Designing a minibinder for Niabella soli hydroxymyristoyl-ACP dehydratase

This site on hydroxymyristoyl-ACP dehydratase from Niabella soli mixes oily side chains with acidic ones and exposed backbone. A binder has to cover the nonpolar surface without leaving polar groups buried and unpaired. All structures and binding outcomes here come from computation, and none has been measured.

Target: MLPYLPQRAPFVMVQTLEQCDATSATTQFLVPEGNILVAEGLFTEPGLVENIAQTAAAHMGYICRQENKPVPVGFIGAVQQLKIARLPKAGELLTTTITVKNQIFNATIVEGTISIQEAVIASCEMRIFTAG

Starting design: MKVIVYGRKIEGNVYPQIFIKEDDDGKYSVSVVESEDVKDLDEAREKILEILREKGVDVEKLEVLKRTEDALLLRIR

In silico complex, binder last:
């Protein structure tokens, strides 16, 4: 986990990288009660967005490490088509998958989905920029 | 309507992330704003309030859900 993420506690929104290949990655995150983006016992909308973004960062980190390249810092540039069926409670386990849809210059477009017990609770398209 | 604002801290800099949920009929609209000129969450908050006022949001109805050194979460009541 740590080698693939530029963020450190308390701003970590993924815990484990479960699967990763050239175009996709899947992570898991057990939502802690004291997480910085938990309010009133619920993991809030920016938490879901960060969870997807950090899954994409973990994907990039894994790929860069496999290619023996430095891992760039990534930024969220745009979030589109955000759909949220419900907010997770603290204590729920999120399983998040991103798929790379396009990569142009320093921008990567991913689709991300978050599931709890195999039910999709949120999804979006995200544009991520990297700084060299 | 929920407006969620937080500052993402990267290498000592604060990058505001604005999540404006305009929930008409269950649809979400999200805007992300980066500002390289702000030095802390308080400056980020003031810039974000300016943006929200320009969008017609009644900032007098915002309440603080959570404030830490690295994040500010707001909600419209």
């Amino acid at each position: 986990m740590l080698p693939y993420l530029p963020q450190r506690a308390p701003f970590v929104m993924v815990q484990t990288l479960e699967q990763c290949d050239a175009t996709s990655a899947t992570t898991q995150f057990l939502v802690p009660e004291g997480n910085i983006l938990v309010a009133e016992g619920l993991f809030t909308e920016p938490g879901l967005v960060e969870n997807i973004a950090q899954t994409a960062a973990a994907h990039m980190g894994y790929i860069c490490r496999q290619e023996n390249k430095p891992v760039p810092v990534g930024f969220i540039g745009a979030v589109q088509q955000l759909k949220i069926a419900r907010l997770p409670k603290a204590g729920e386990l999120l399983t998040t998958t991103i798929t790379v849809k396009n990569q142009i210059f320093n921008a990567t477009i991913v689709e991300g989905t978050i599931s709890i017990q195999e039910a999709v609770i949120a999804s979006c398209e995200m544009r991520i920029f990297t700084a060299g | 309507m929920k407006v969620i604002v937080y500052g993402r801290k990267i290498e000592g800099n604060v990058y505001p992330q604005i999540f404006i949920k305009e929930d008409d009929d269950g649809k979400y609209s999200v805007s992300v704003v980066e500002s390289e000129d702000v030095k802390d969450l308080d400056e980020a908050r003031e810039k974000i309030l300016e943006i929200l006022r320009e969008k017609g949001v009644d900032v007098e109805k915002l309440e603080v859900l959570k404030r830490t050194e690295d994040a500010l979460l707001l909600r419209i009541r």

The 77-residue binder presents a beta sheet. Its first strand lies against target F11, E45, P46 and E50, its third against F75, I76, V79, L82 and I84, and its fourth and fifth against the stretch from N35 to T44. Each mutant is built on the working design, the best so far. Changes always refer to binder residues.

Relative to the starting design, the mutant with I10->V, Y15->W and Y28->D is predicted to bind about the same. Positions 10 and 15 make no lasting contact. On the third strand, position 28 stops packing against target L82 and I84 and forms a backbone hydrogen bond with L82. The pose shifts and binder K66 bonds to the backbone of target I36, which may offset the lost ring. The changes are not kept.

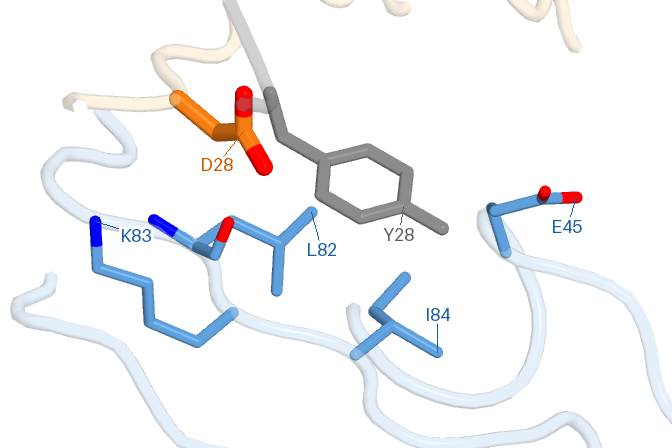
Y28->D near target E45, L82, K83 and I84, with the old side chain gray, the new one orange and target residues blue. Here and below, any dashes link polar atoms that lie close in one sampled model; the text follows the consensus of the predictions, so the two can differ.

It seems that K21->E, placed in the working design, is inconsequential for predicted binding. Neither side chain holds a contact from this second-strand position, which may be why reversing the charge matters so little. K21 stays.

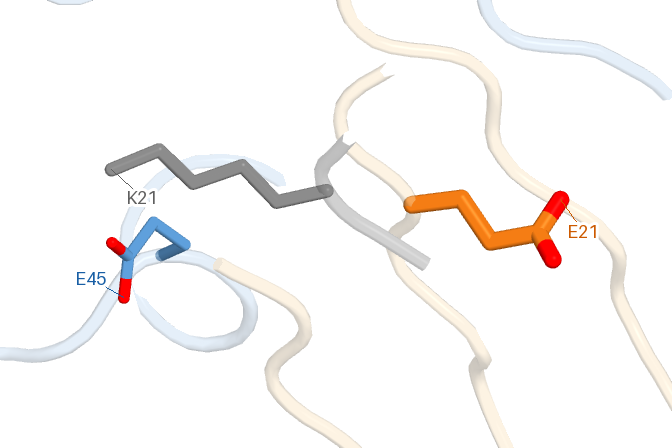
K21->E with target E45.

The predicted effect on affinity of Y28->K, L65->N and T68->I is detrimental. Y28 had covered target L82 and I84, L65 had rested on A39, and T68 had grazed I36. Losing nonpolar packing could be responsible, but the mutant has no reliable pose to inspect.

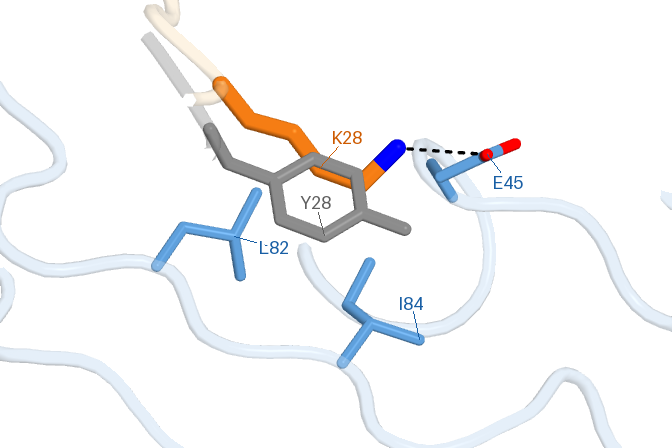
Y28->K with target E45, L82 and I84.

With F19->T, Y28->Q and R67->I, computed affinity decreases. Of the original residues only Y28 holds a target contact, yet aspartate was tolerated there in other company. The mutant's placement is uncertain, and the cause remains open.

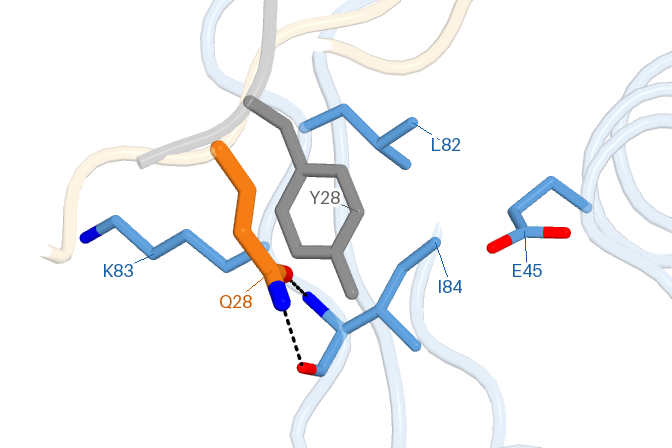
Y28->Q with target E45, L82, K83 and I84.

Compared with the working design, the mutant carrying S31->K, E34->I and T68->D is expected to bind far worse. E34 had lain against target F75 from the third strand, while S31 had no lasting contact and T68 only a faint one. No dependable complex emerges to explain so large a loss.

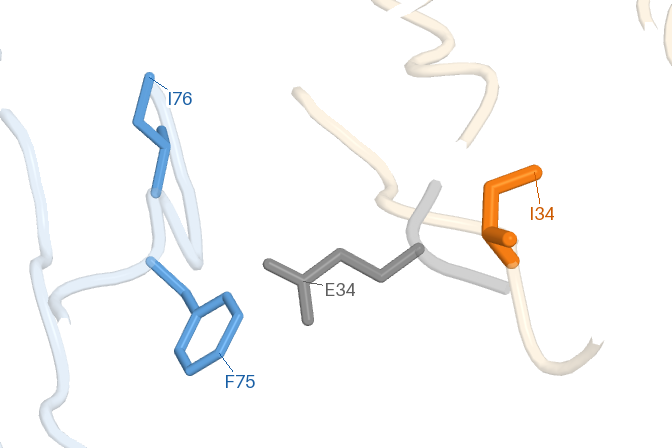
E34->I with target F75 and I76.

Together, I20->L, K47->L and T68->D appear highly favorable to predicted binding. Position 20 on the second strand and position 47 on the helix do not engage the target, and D68 merely brushes I36. The pose shifts, however: binder F19 now packs against target E45 and L82, and binder G26 forms a backbone hydrogen bond with I84, while binder Y6 loses its contact with F11 and its bond to E50. The benefit may come from this reseating, though no single change can be credited. This becomes the working design.

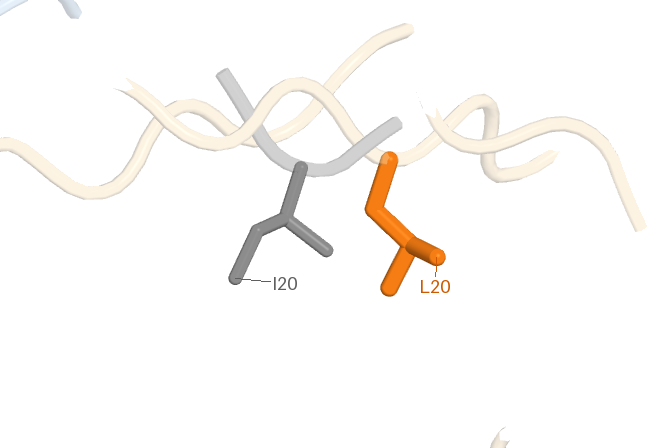
I20->L, with no target residue close enough to draw.

The expected effect of F19->T, Y28->Q and R53->K is strongly detrimental. In the working design, F19 covers target E45, P46, V49 and L82, and Y28 hydrogen-bonds to E45 while packing on L82 and I84. Threonine retains only P46, glutamine scarcely reaches L82 and I84, and helix position 53 stays out of contact. The pose moves and the G26 backbone bond disappears. The smaller polar residues probably cannot fill the space of the two rings.

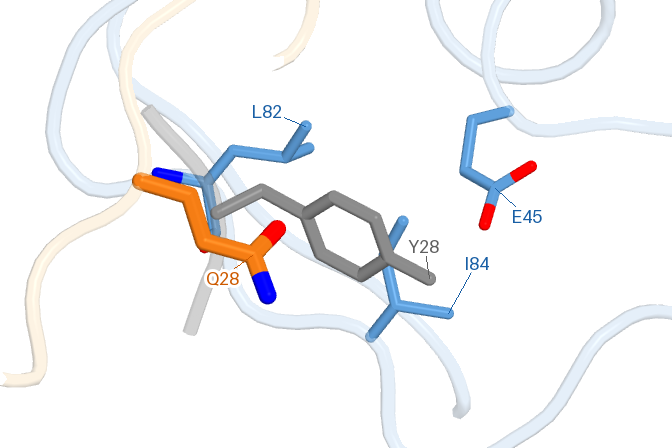
Y28->Q with target E45, L82 and I84.

Modelled affinity falls sharply with F19->K, E34->K and A71->V. A charge replaces the ring on the patch around target V49 and L82, and a branched residue replaces the alanine against F11 and I36. E34 had only skimmed target M1. Burying a charge or crowding the fifth strand could each hurt, but no pose is firm enough to tell.

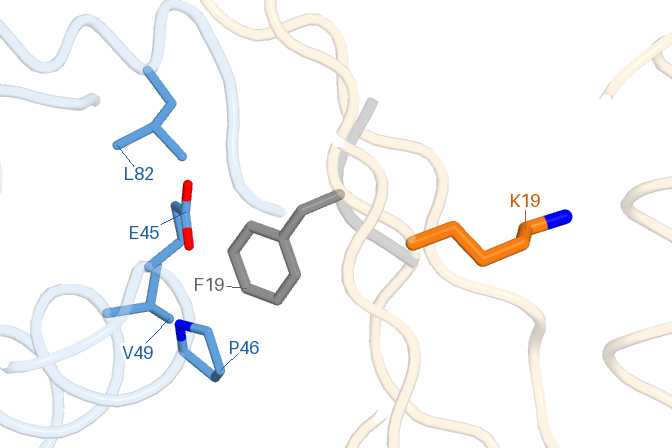
F19->K, laid onto the earlier design's pose, with target E45, P46, V49 and L82.

Against the working design, the I4->Y mutant is predicted to bind far worse. Isoleucine on the first strand packs on target P46; tyrosine also reaches T44 and hydrogen-bonds to E45. But the binder shifts, Y28 loses E45, and G26 loses its bond to I84. The larger ring seems to displace contacts worth more than those gained, which include a bond from binder Y6 to target E50.

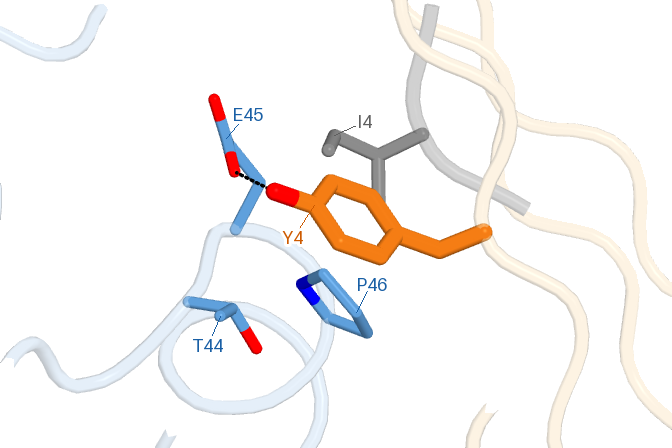
I4->Y with target T44, E45 and P46.

The combination of Y6->F, R8->A and Y28->F looks very unfavorable to predicted binding. It removes the hydroxyl from Y6, which lies on target L37 and P46, the binder arginine that lies on F11, and the Y28 hydroxyl that bonds to E45. Any of these may matter, and the mutant cannot be placed reliably.

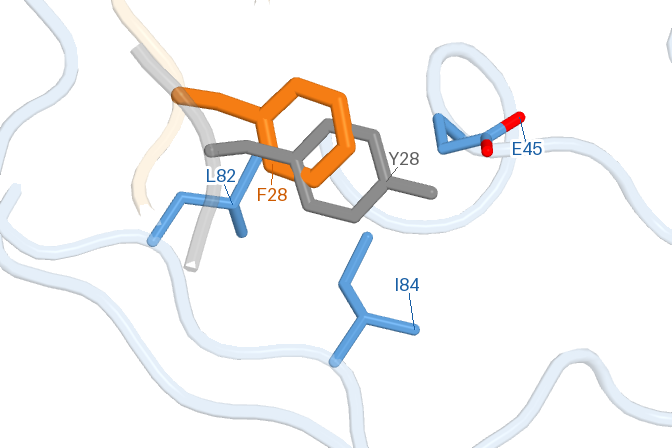
Y28->F with target E45, L82 and I84.

For D25->T, K66->R and D70->A, the predicted effect on affinity is detrimental. From the fourth strand, K66 donates hydrogen bonds to the backbone of target N35 and V38, whereas arginine only packs on I36. In the loops, T25 gives up a faint touch on target K83 and I84, and A70 settles against F11. The lost bonds are a plausible cause, since lysine's compact tip may suit those carbonyls better.

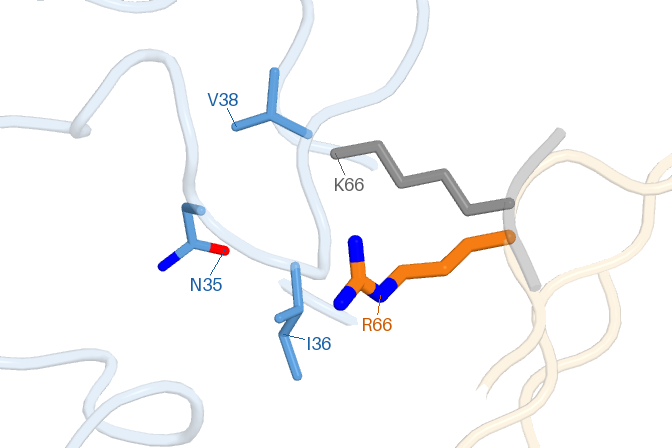
K66->R with target N35, I36 and V38.

The P16->V mutant's computed affinity increases. Neither residue holds a target contact, but neighboring binder Q17 gains a hydrogen bond to target E50. Valine suits a beta strand and restores the backbone NH that proline lacks, so a more regular second strand may be positioning Q17. V16 joins the working design.

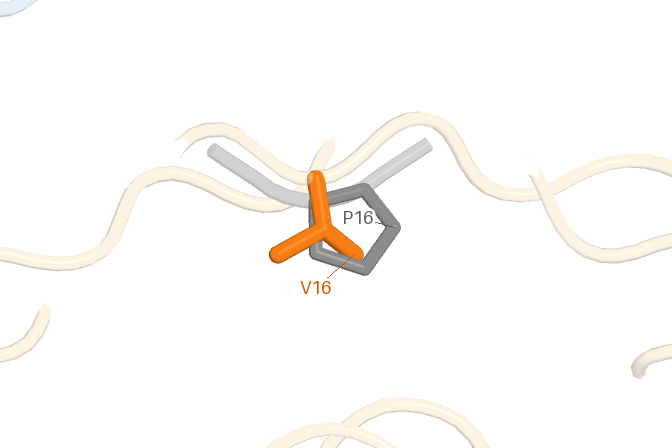
P16->V, with no target residue near enough to show.

Relative to that design, the mutant with V32->T, K66->H and L73->M is expected to bind worse. Histidine keeps the packing on target I36 but, like arginine, misses the backbone of N35 and V38. T32 loses a light touch on I76, while M73 covers L37, T44 and P46 as leucine did. The Q17 bond to E50 also goes. Position 66 is again a suspect, though it is not isolated.

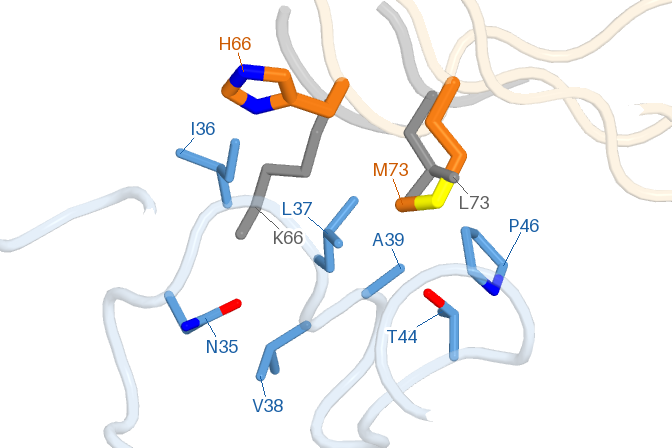
L73->M and K66->H with target N35, I36, L37, V38, A39, T44 and P46.

It seems that I4->V, K27->R and D68->F together are favorable to predicted binding. F68 gives up aspartate's salt bridge with target R8 but spreads from the fourth strand over P10, F11 and I36, a nonpolar patch well suited to a ring. Binder E69 now pairs with target R8, and binder D70 lets go of it. V4 touches E45 as well as P46, while R27 sits near the like-charged target K83. The added packing plausibly drives the gain, and all three changes are carried forward.

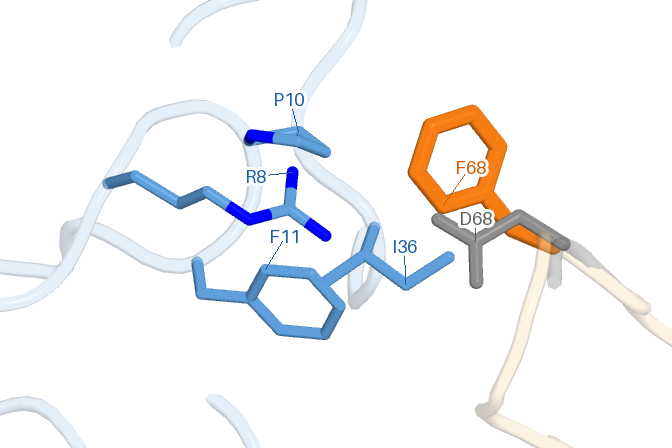
D68->F with target R8, P10, F11 and I36.

The expected effect of L73->F is strongly detrimental. Leucine on the fifth strand now rests on target L37 alone, and phenylalanine also reaches T44 and P46. Meanwhile binder L65 loses A39, F68 loses F11, and binder R8 loses its hydrogen bond to target Q7. The rigid ring probably wedges neighboring contacts apart.

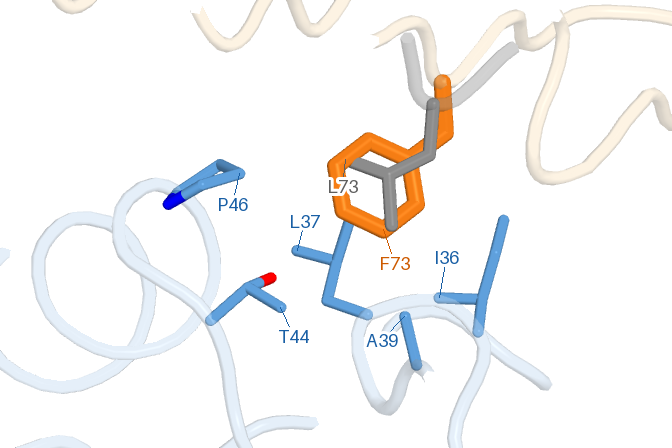
L73->F with target I36, L37, A39, T44 and P46.

Predicted affinity drops steeply with G26->F, R27->W and A71->Y. Large rings replace the loop glycine bonded to target I84, the arginine beside K83 and the alanine against F11. Crowding or a strained loop could explain it, but there is no trustworthy pose to check.

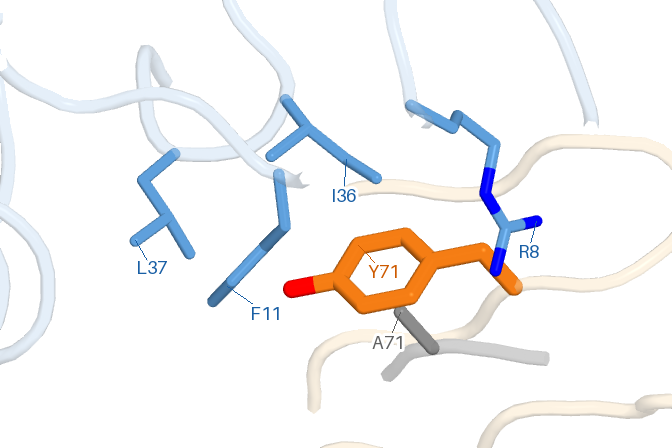
A71->Y with target R8, F11, I36 and L37.

Compared with the working design, the mutant with I10->V, F19->T and F68->D is predicted to bind worse. Position 10 trades target P3 for L5. T19 keeps only E45, and D68 keeps only I36, while binder E69 loses its salt bridge. Binder Y15 and Q17 pick up contacts, apparently too little to replace the two rings. The changes are dropped.

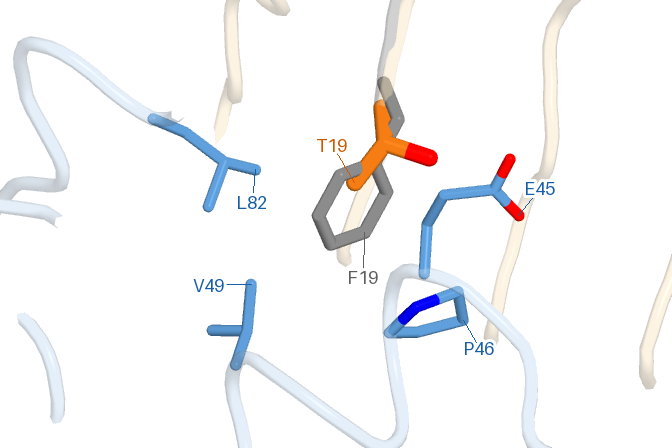
F19->T with target E45, P46, V49 and L82.

The best design overall carries I4->V, P16->V, I20->L, K27->R, K47->L and T68->F. It has a confidently modelled interface and is predicted to bind far better than the start.

Final design: MKVVVYGRKIEGNVYVQIFLKEDDDGRYSVSVVESEDVKDLDEARELILEILREKGVDVEKLEVLKRFEDALLLRIR

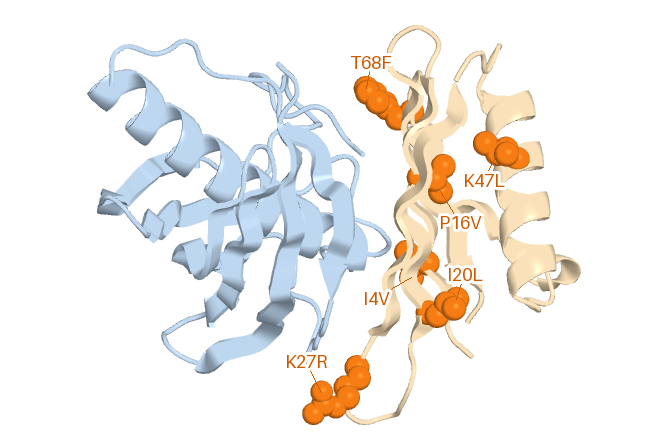
The final complex, with the target pale blue, the binder pale orange and side chains that differ from the start as orange spheres.

The predictions favor aromatic residues on the target's broad nonpolar patches: binder F19 over P46, V49 and L82, Y28 over L82 and I84, and F68 over P10, F11 and I36. They also favor well-placed polar partners: binder K66 for the backbone of target N35 and V38, Y28 for E45, Q17 for E50, and G26 for the backbone of I84. Salt bridges from binder K2, E69 and R75 to target E45, R8 and E40 are present, though their value is untested. A strand-forming valine is preferred to proline at binder position 16.

Where the fit looks tight, the predictions favor modest aliphatic side chains at binder positions 4 and 73 and, less certainly, alanine at 71. They disfavor rings at 4 and 73, where added contacts come at the expense of existing ones. On the evidence of combined changes, they also argue against replacing K66 or putting polar residues in place of F19.